Side-chain swaps in a nanobody against a Rhizobium DUF982 protein

An isoleucine on one of the target's helices lay among the contacts of both CDR1 and CDR3 of the starting nanobody, in a site where hydrophobic side chains mingled with acidic ones. The target was a DUF982 domain-containing protein from Rhizobium, possibly just one domain of it. All structures and binding effects here were computed, not measured, and may be mistaken.

Target sequence: MLTCGIWHGPVSFQLHPFGAFRTIKSSSEALDYLLTYWPVEHVEAYEDALVICRAAIEGKSNPELAKDAFIVAAYEAGIHMKLGYFR

Starting nanobody: QVQLAESGGGLVQPGGSLRLSCSASGGTVRFIVMGWYRQAPGKQRELVASILSGFGDRTNYADSVKGRFTISRDNVEKRVYLEMNNLKPEDTAVYYCNAISKDGEYWGQGTQVTVSS

Folding the sequences together gives this model.
């Protein structure tokens, strides 16, 4: 029943002010951005997102939890996100 | 060693209510996410509700329980609750407490919830 890291709905966000928006839909994509392009100091929410995204990729956690953890980390980092309709 | 313990399960009539509780003991582990899963006979275990610890706590619910179930946590963050209202026969399952920390995943042993007339 677990989706292999694919989320029910995408998240779009802008890593830097005036930068292009990026859209992701999976825990793998979220992990890649966390590890490669995170624009601020790594605080607790960032570290938590790493843990949950890895767990979801490994099939040990629900991918929707990884999406939530990424959103919290982005919010705490001041990353601008476009509101989508989440069901 | 951290252990999760569930309580509050039982037999209830359709339309009734139950409140499940899950407590953690042992060690000084910070949980990133806590939640409830359930497994009915012949079905796979499914997420029922989760709460992500931190500023602006985020909750997530299975579509089948939205509006009827509420997840919450204790201010000391060692307990999580599931308030189940307007229970239906379809909610019959073993309910498991689940938590994730940086060191791993934790499960309780499960508590039976039976909704039957």
């Amino acid at each position: 029943m677990l989706t292999c890291g694919i989320w029910h709905g995408p998240v779009s966000f802008q890593l830097h002010p005036f930068g292009a928006f990026r859209t992701i839909k999976s825990s793998s994509e979220a992990l890649d951005y966390l590890l490669t392009y995170w624009p601020v100091e790594h605080v607790e929410a960032y570290e938590d997102a790493l843990v949950i995204c890895r767990a979801a990729i490994e099939g040990k956690s629900n991918p929707e939890l990884a999406k939530d953890a990424f959103i919290v980390a982005a919010y705490e980092a001041g990353i601008h996100m476009k509101l989508g309709y989440f069901r | 060693q951290v252990q999760l313990a569930e309580s509050g399960g039982g037999l209830v009539q359709p339309g009734g209510s139950l409140r499940l509780s899950c407590s953690a003991s042992g060690g000084t582990v910070r949980f990133i996410v806590m939640g409830w899963y359930r497994q009915a006979p012949g079905k796979q275990r499914e997420l029922v509700a989760s709460i992500l610890s931190g500023f602006g706590d985020r909750t997530n619910y299975a579509d089948s329980v939205k509006g009827r179930f509420t997840i919450s946590r204790d201010n000391v963050e060692k307990r999580v609750y599931l308030e189940m209202n307007n229970l239906k026969p379809e909610d019959t399952a073993v309910y498991y407490c689940n938590a994730i920390s940086k060191d791993g995943e934790y499960w309780g042993q499960g508590t039976q919830v039976t909704v039957s007339s």

Residues are numbered sequentially along each chain, not by an antibody scheme. The isoleucine was target I52, in a helical stretch with E44, D48 and V51. A loop bearing S61 and N62 led on to another helical stretch, with L65, D68, A69, I71, V72 and E76. Each mutant was built on and compared with the parent, the best design up to that point.

R30N, in CDR1, was predicted to weaken binding. The parent's arginine lay against target E44 and formed salt bridges with E44 and D48. Asparagine is shorter and neutral, so it cannot pair with these charges, and the mutant could not be placed reliably on the target.

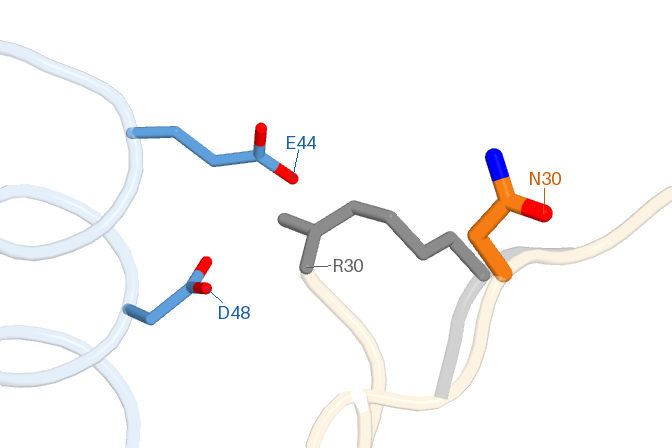
R30N beside target E44 and D48, with the old side chain gray, the new one orange and target residues blue. Here and below, any dashes link polar atoms that lie close in one sampled model; the text counts only contacts that most of the models share.

With R30K, predicted binding was weaker. Lysine kept the positive charge, yet no dependable complex emerged. Charge alone seemed insufficient: arginine's broad guanidinium group may span target E44 and D48 in a way that a single amino group cannot.

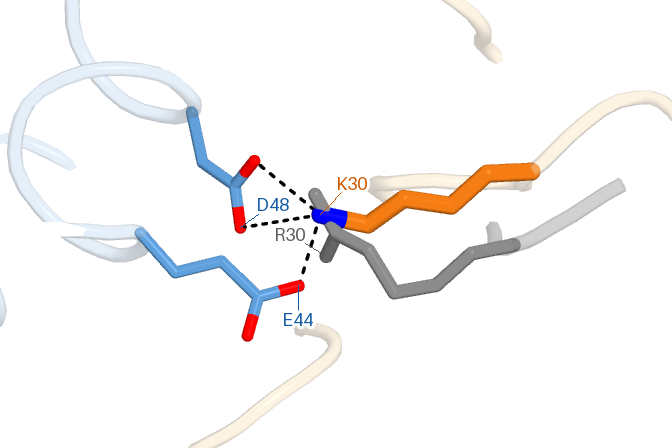
R30K with target E44 and D48.

R30T/I32M was expected to hurt. Besides giving up the salt bridges, it put a flexible methionine in place of the branched isoleucine that rested on target D48, V51 and I52. The binding mode became uncertain, and the blame could not be divided between the swaps.

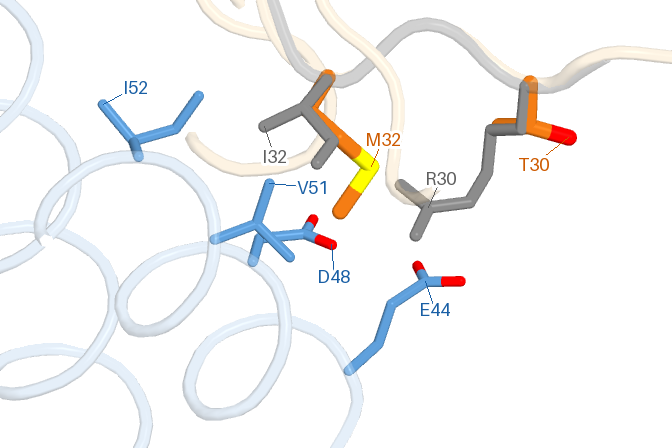
R30T/I32M laid onto the parent's pose, with target E44, D48, V51 and I52.

L52F/F55G, in CDR2, was predicted to strengthen binding. Binder L52 had touched target D68, A69 and V72, and phenylalanine kept those contacts while also reaching L65. Binder F55 had leaned on target E76, whereas glycine offered that acid a backbone hydrogen bond. Fuller coverage of the helix or a better partner for the carboxylate could explain the gain. Both swaps entered the parent.

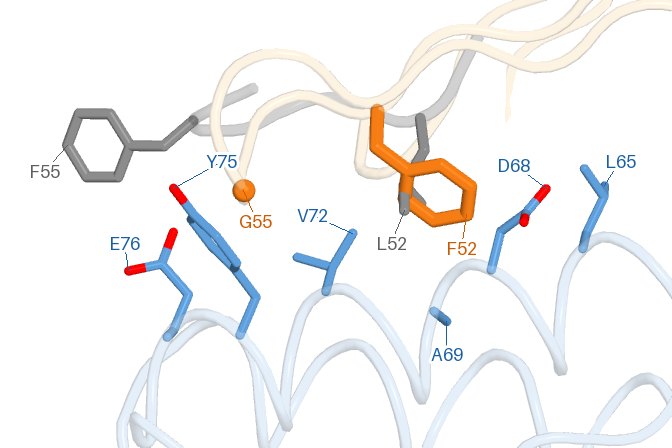
L52F/F55G with target L65, D68, A69, V72 and E76.

Predicted binding was much weaker for G54H/S101L. Binder G54 in CDR2 had only grazed target V72 and E76, and S101 in CDR3 had only grazed V51. With both enlarged, the nanobody found no convincing position. Those light contacts did not reveal which swap was responsible.

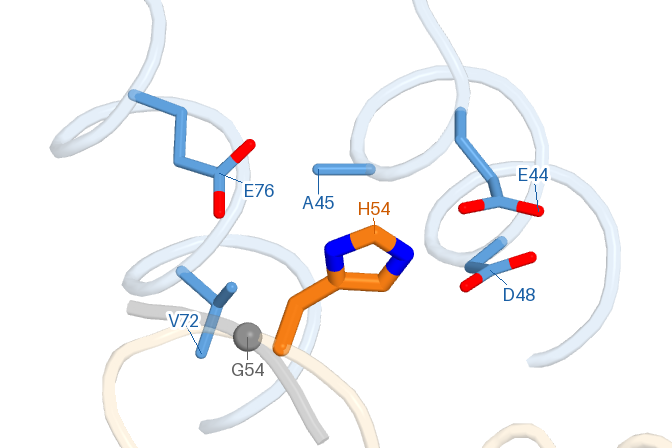
G54H with target E44, A45, D48, V72 and E76.

R30W/V33L was expected to hurt badly. Tryptophan removed the charge facing target E44 and D48, while leucine lengthened the small CDR1 side chain that sat on target L65. No reliable complex was obtained, and either change could have contributed.

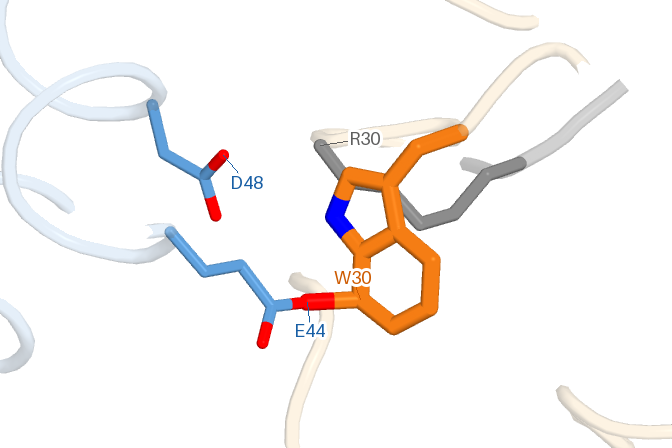
R30W beside target E44 and D48.

G54V/R58F, in CDR2, was expected to help. Valine gave binder position 54 a side chain that settled against target E44 and A45. Phenylalanine at 58 lost arginine's salt bridge to target D68 but still lay on D68, I71 and V72, a largely nonpolar surface suited to a ring. Contact with target L65 was gained by framework L47 and lost by binder F52. The salt bridge thus appeared dispensable, at least in this pairing, and both swaps were carried forward.

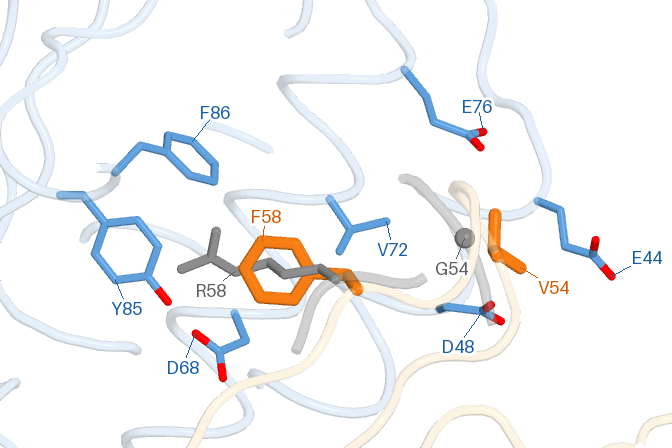
G54V/R58F with target E44, D48, D68, V72 and E76.

For I100N, in CDR3, predicted binding was stronger. Asparagine preserved isoleucine's contact with target I52 and added a hydrogen bond to S61, while framework Y37 gained one to target N62. An amide probably suited this border between a hydrophobic helix face and a polar loop. This mutant became the parent.

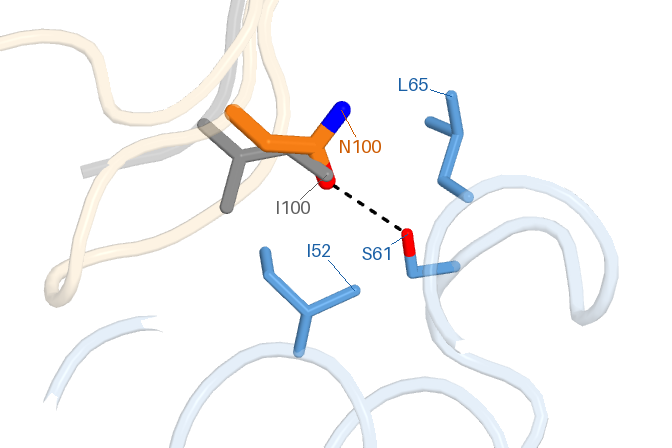
I100N with target I52, S61 and L65.

D103S left predicted binding essentially unchanged. Neither aspartate nor serine at this CDR3 position made lasting contact with the target, so removing the charge apparently mattered little. The parent kept D103.

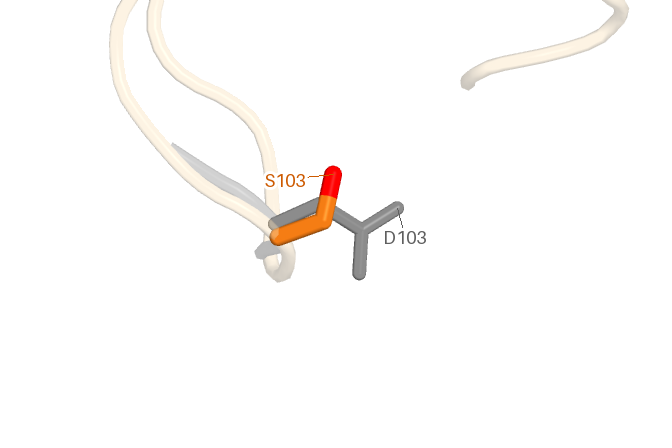
D103S, with no target residue close enough to be drawn.

I32R was predicted to weaken binding sharply. Arginine might seem a natural partner for target D48, but the isoleucine also covered V51 and I52. A long, charged side chain probably fitted that hydrophobic patch poorly, and the mutant had no well-defined placement.

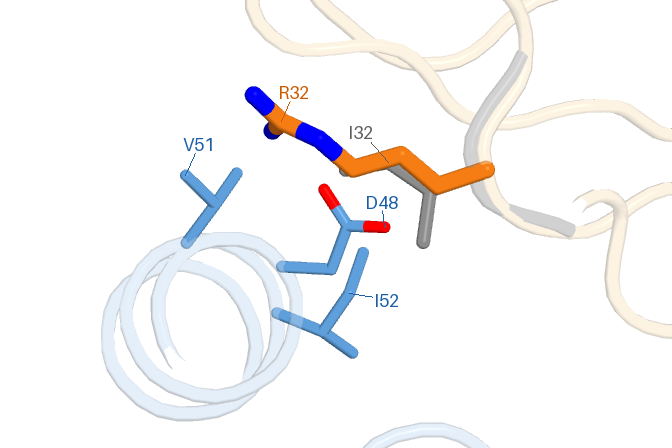
I32R laid onto the parent's pose, with target D48, V51 and I52.

S50N, in CDR2, was expected to hurt. Serine had brushed target L65 and D68, while asparagine pressed on L65. Closer contact was no advantage here, perhaps because it set a polar amide against a hydrocarbon side chain without a hydrogen bond to the target in return.

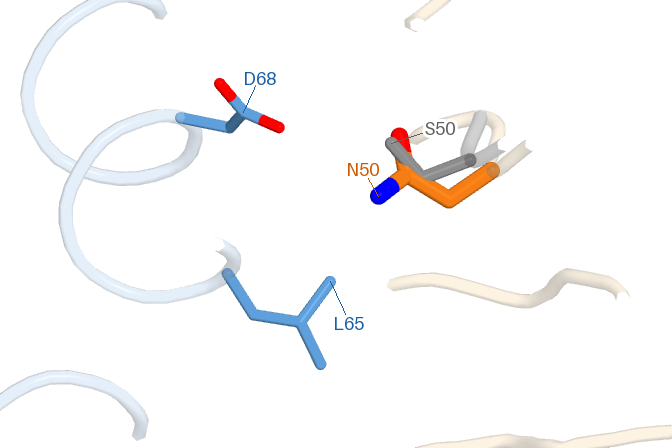
S50N with target L65 and D68.

With I32V, predicted binding was far weaker. Valine, only one carbon smaller, still touched target I52 but lost D48 and V51. Taken with the arginine result, this suggested that the position needed both isoleucine's nonpolar character and its reach.

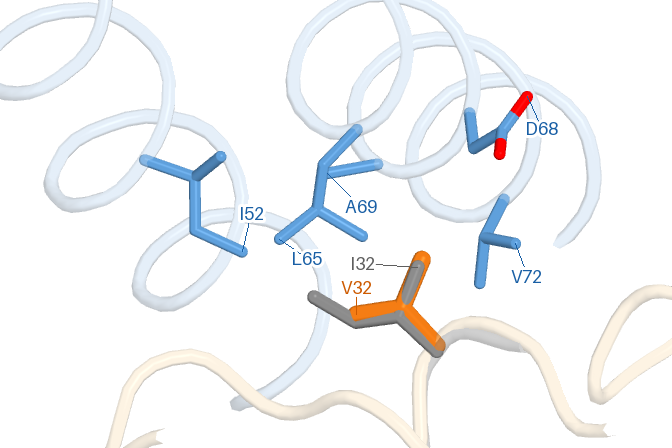
I32V, with the parent laid onto the mutant's pose, near target I52, L65, D68, A69 and V72.

F52D/G55K was predicted to weaken binding greatly. Aspartate replaced the ring covering target D68, A69 and V72, plausibly bringing like charges together at D68. Lysine replaced a glycine that by now only skimmed target V72 and E76. The complex could not be modelled with confidence, and any attraction between lysine and E76 did not appear to compensate.

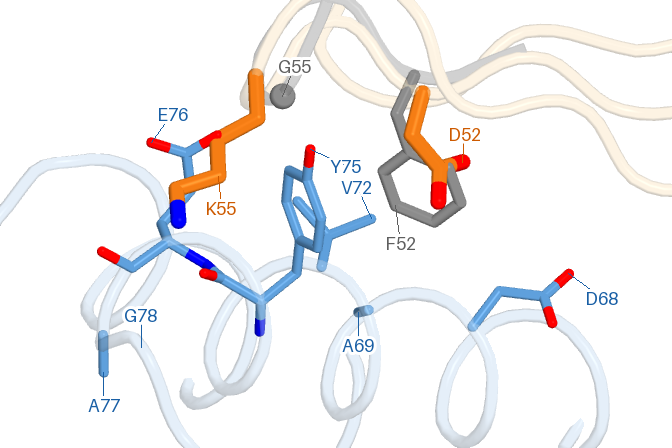
F52D/G55K laid onto the parent's pose, with target D68, A69, V72 and E76.

V33L/F58Y was expected to hurt severely. It enlarged the valine on target L65 and added a hydroxyl to the ring on target I71 and V72, leaving no trustworthy pose. V33L had now appeared in two heavily penalized mutants, though never alone.

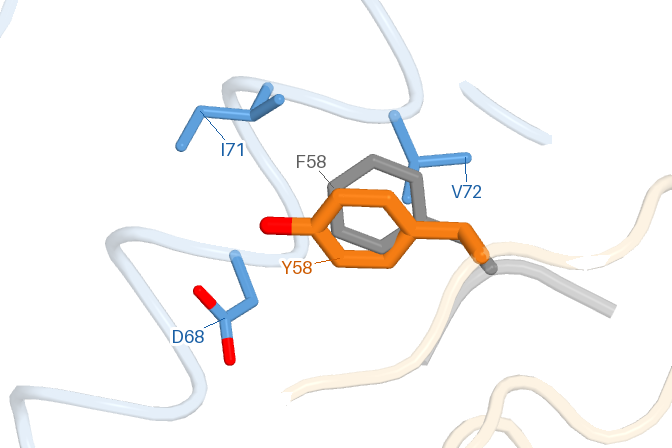
F58Y laid onto the parent's pose, with target D68, I71 and V72.

F52G made predicted binding much weaker. Removing the side chain took away the cover over target D68, A69 and V72, and the nanobody no longer docked convincingly. This single swap pointed to the bulk at binder position 52 as a main support of the interface.

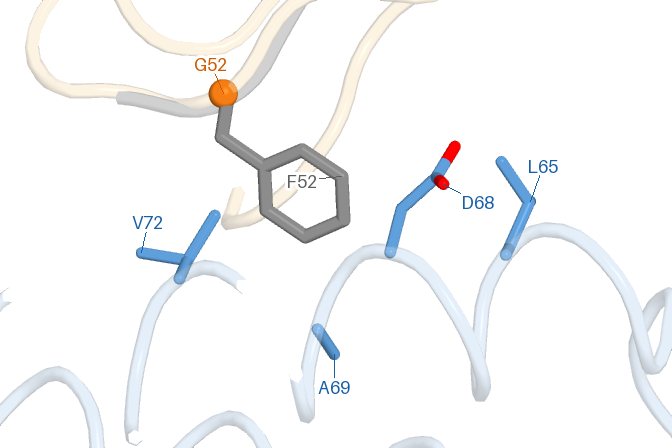
F52G laid onto the parent's pose, with target L65, D68, A69 and V72.

F58Y/N98L was predicted to weaken binding. Tyrosine retained the contacts with target I71 and V72 and added D68 and Y75. Leucine in CDR3, like the asparagine before it, scarcely met target L65, and binder E105 gained a hydrogen bond to target S61. These contacts did not explain the loss, but they showed that tyrosine at 58 was compatible with a defined pose.

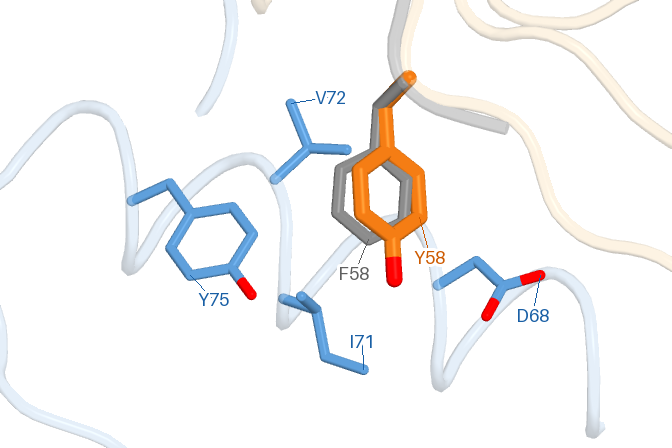
F58Y with target D68, I71, V72 and Y75.

For V33I/F58W, predicted binding was far weaker. Isoleucine reached target I52 as well as L65, while tryptophan kept target V72 but lost I71. Either larger side chain might have disturbed the fit.

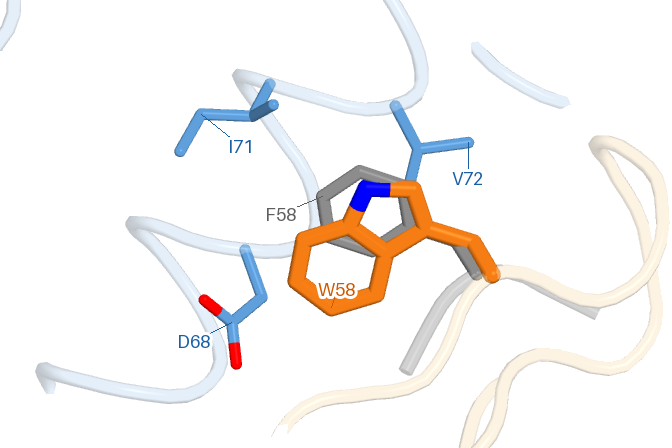
F58W with target D68, I71 and V72.

V33I alone was expected to hurt greatly. It again added target I52 to its contact with L65, and binder S50 gained a hydrogen bond to target D68, but binder V54 lost touch with target A45. The extra carbon may have nudged the nanobody out of its best seating. Since this swap sufficed for a large loss, the preceding mutant said little about tryptophan at 58.

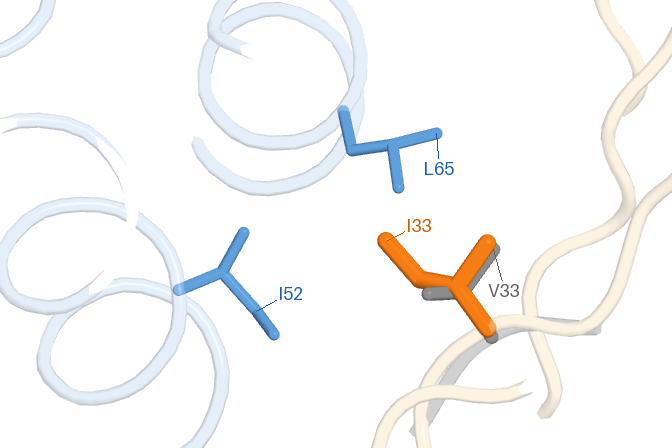
V33I with target I52 and L65.

V54L made no appreciable difference to predicted binding. Leucine lay on target E44 and A45 just as valine had, suggesting room for either aliphatic side chain. The parent kept valine.

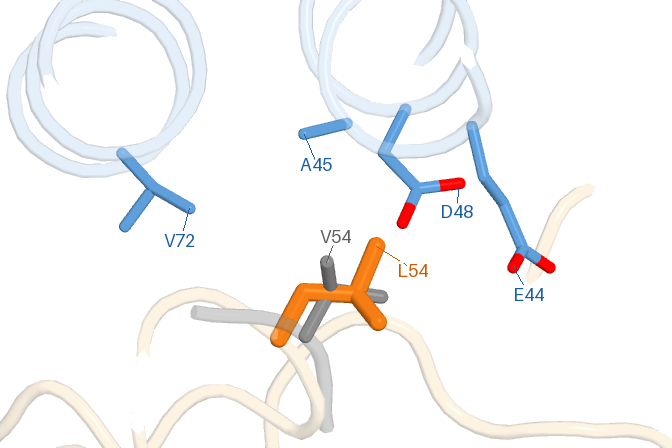
V54L with target E44, A45, D48 and V72.

The best design overall carried L52F/G54V/F55G/R58F/I100N. Its predicted binding was much stronger than that of the starting nanobody, although the modelled interface was only moderately confident.

Final nanobody: QVQLAESGGGLVQPGGSLRLSCSASGGTVRFIVMGWYRQAPGKQRELVASIFSVGGDFTNYADSVKGRFTISRDNVEKRVYLEMNNLKPEDTAVYYCNANSKDGEYWGQGTQVTVSS

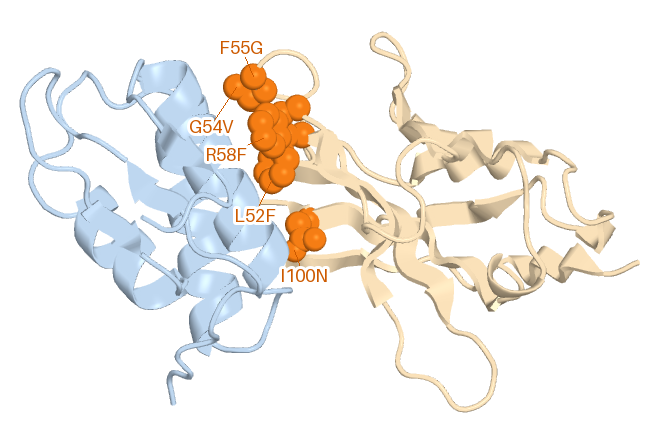
The whole final complex, with the target pale blue, the binder pale orange and side chains that differ from the start as orange spheres.

Against this target, the predictions favored a closely sized hydrophobic core with charged and polar partners at its edges. In CDR1, that meant arginine at 30 for target E44 and D48, isoleucine at 32 over D48, V51 and I52, and a compact valine at 33 on L65. In CDR2, they favored phenylalanine at 52 over target D68, A69 and V72, valine or leucine at 54 against E44 and A45, glycine at 55, and phenylalanine at 58 on I71 and V72, though these gains came from paired swaps. In CDR3, asparagine at 100 served both target I52 and S61. Binder Y37 and N60 completed the modelled interface with hydrogen bonds to target N62 and D68, respectively, and binder K102 rested on target V51.

The predictions argued against replacing binder R30, even with lysine, shortening or charging I32, enlarging V33, putting asparagine at 50, or stripping the side chain from F52. They favored a snug fit over added contacts, and gave no support to placing a positive charge on a hydrophobic patch simply because a target acid lay nearby.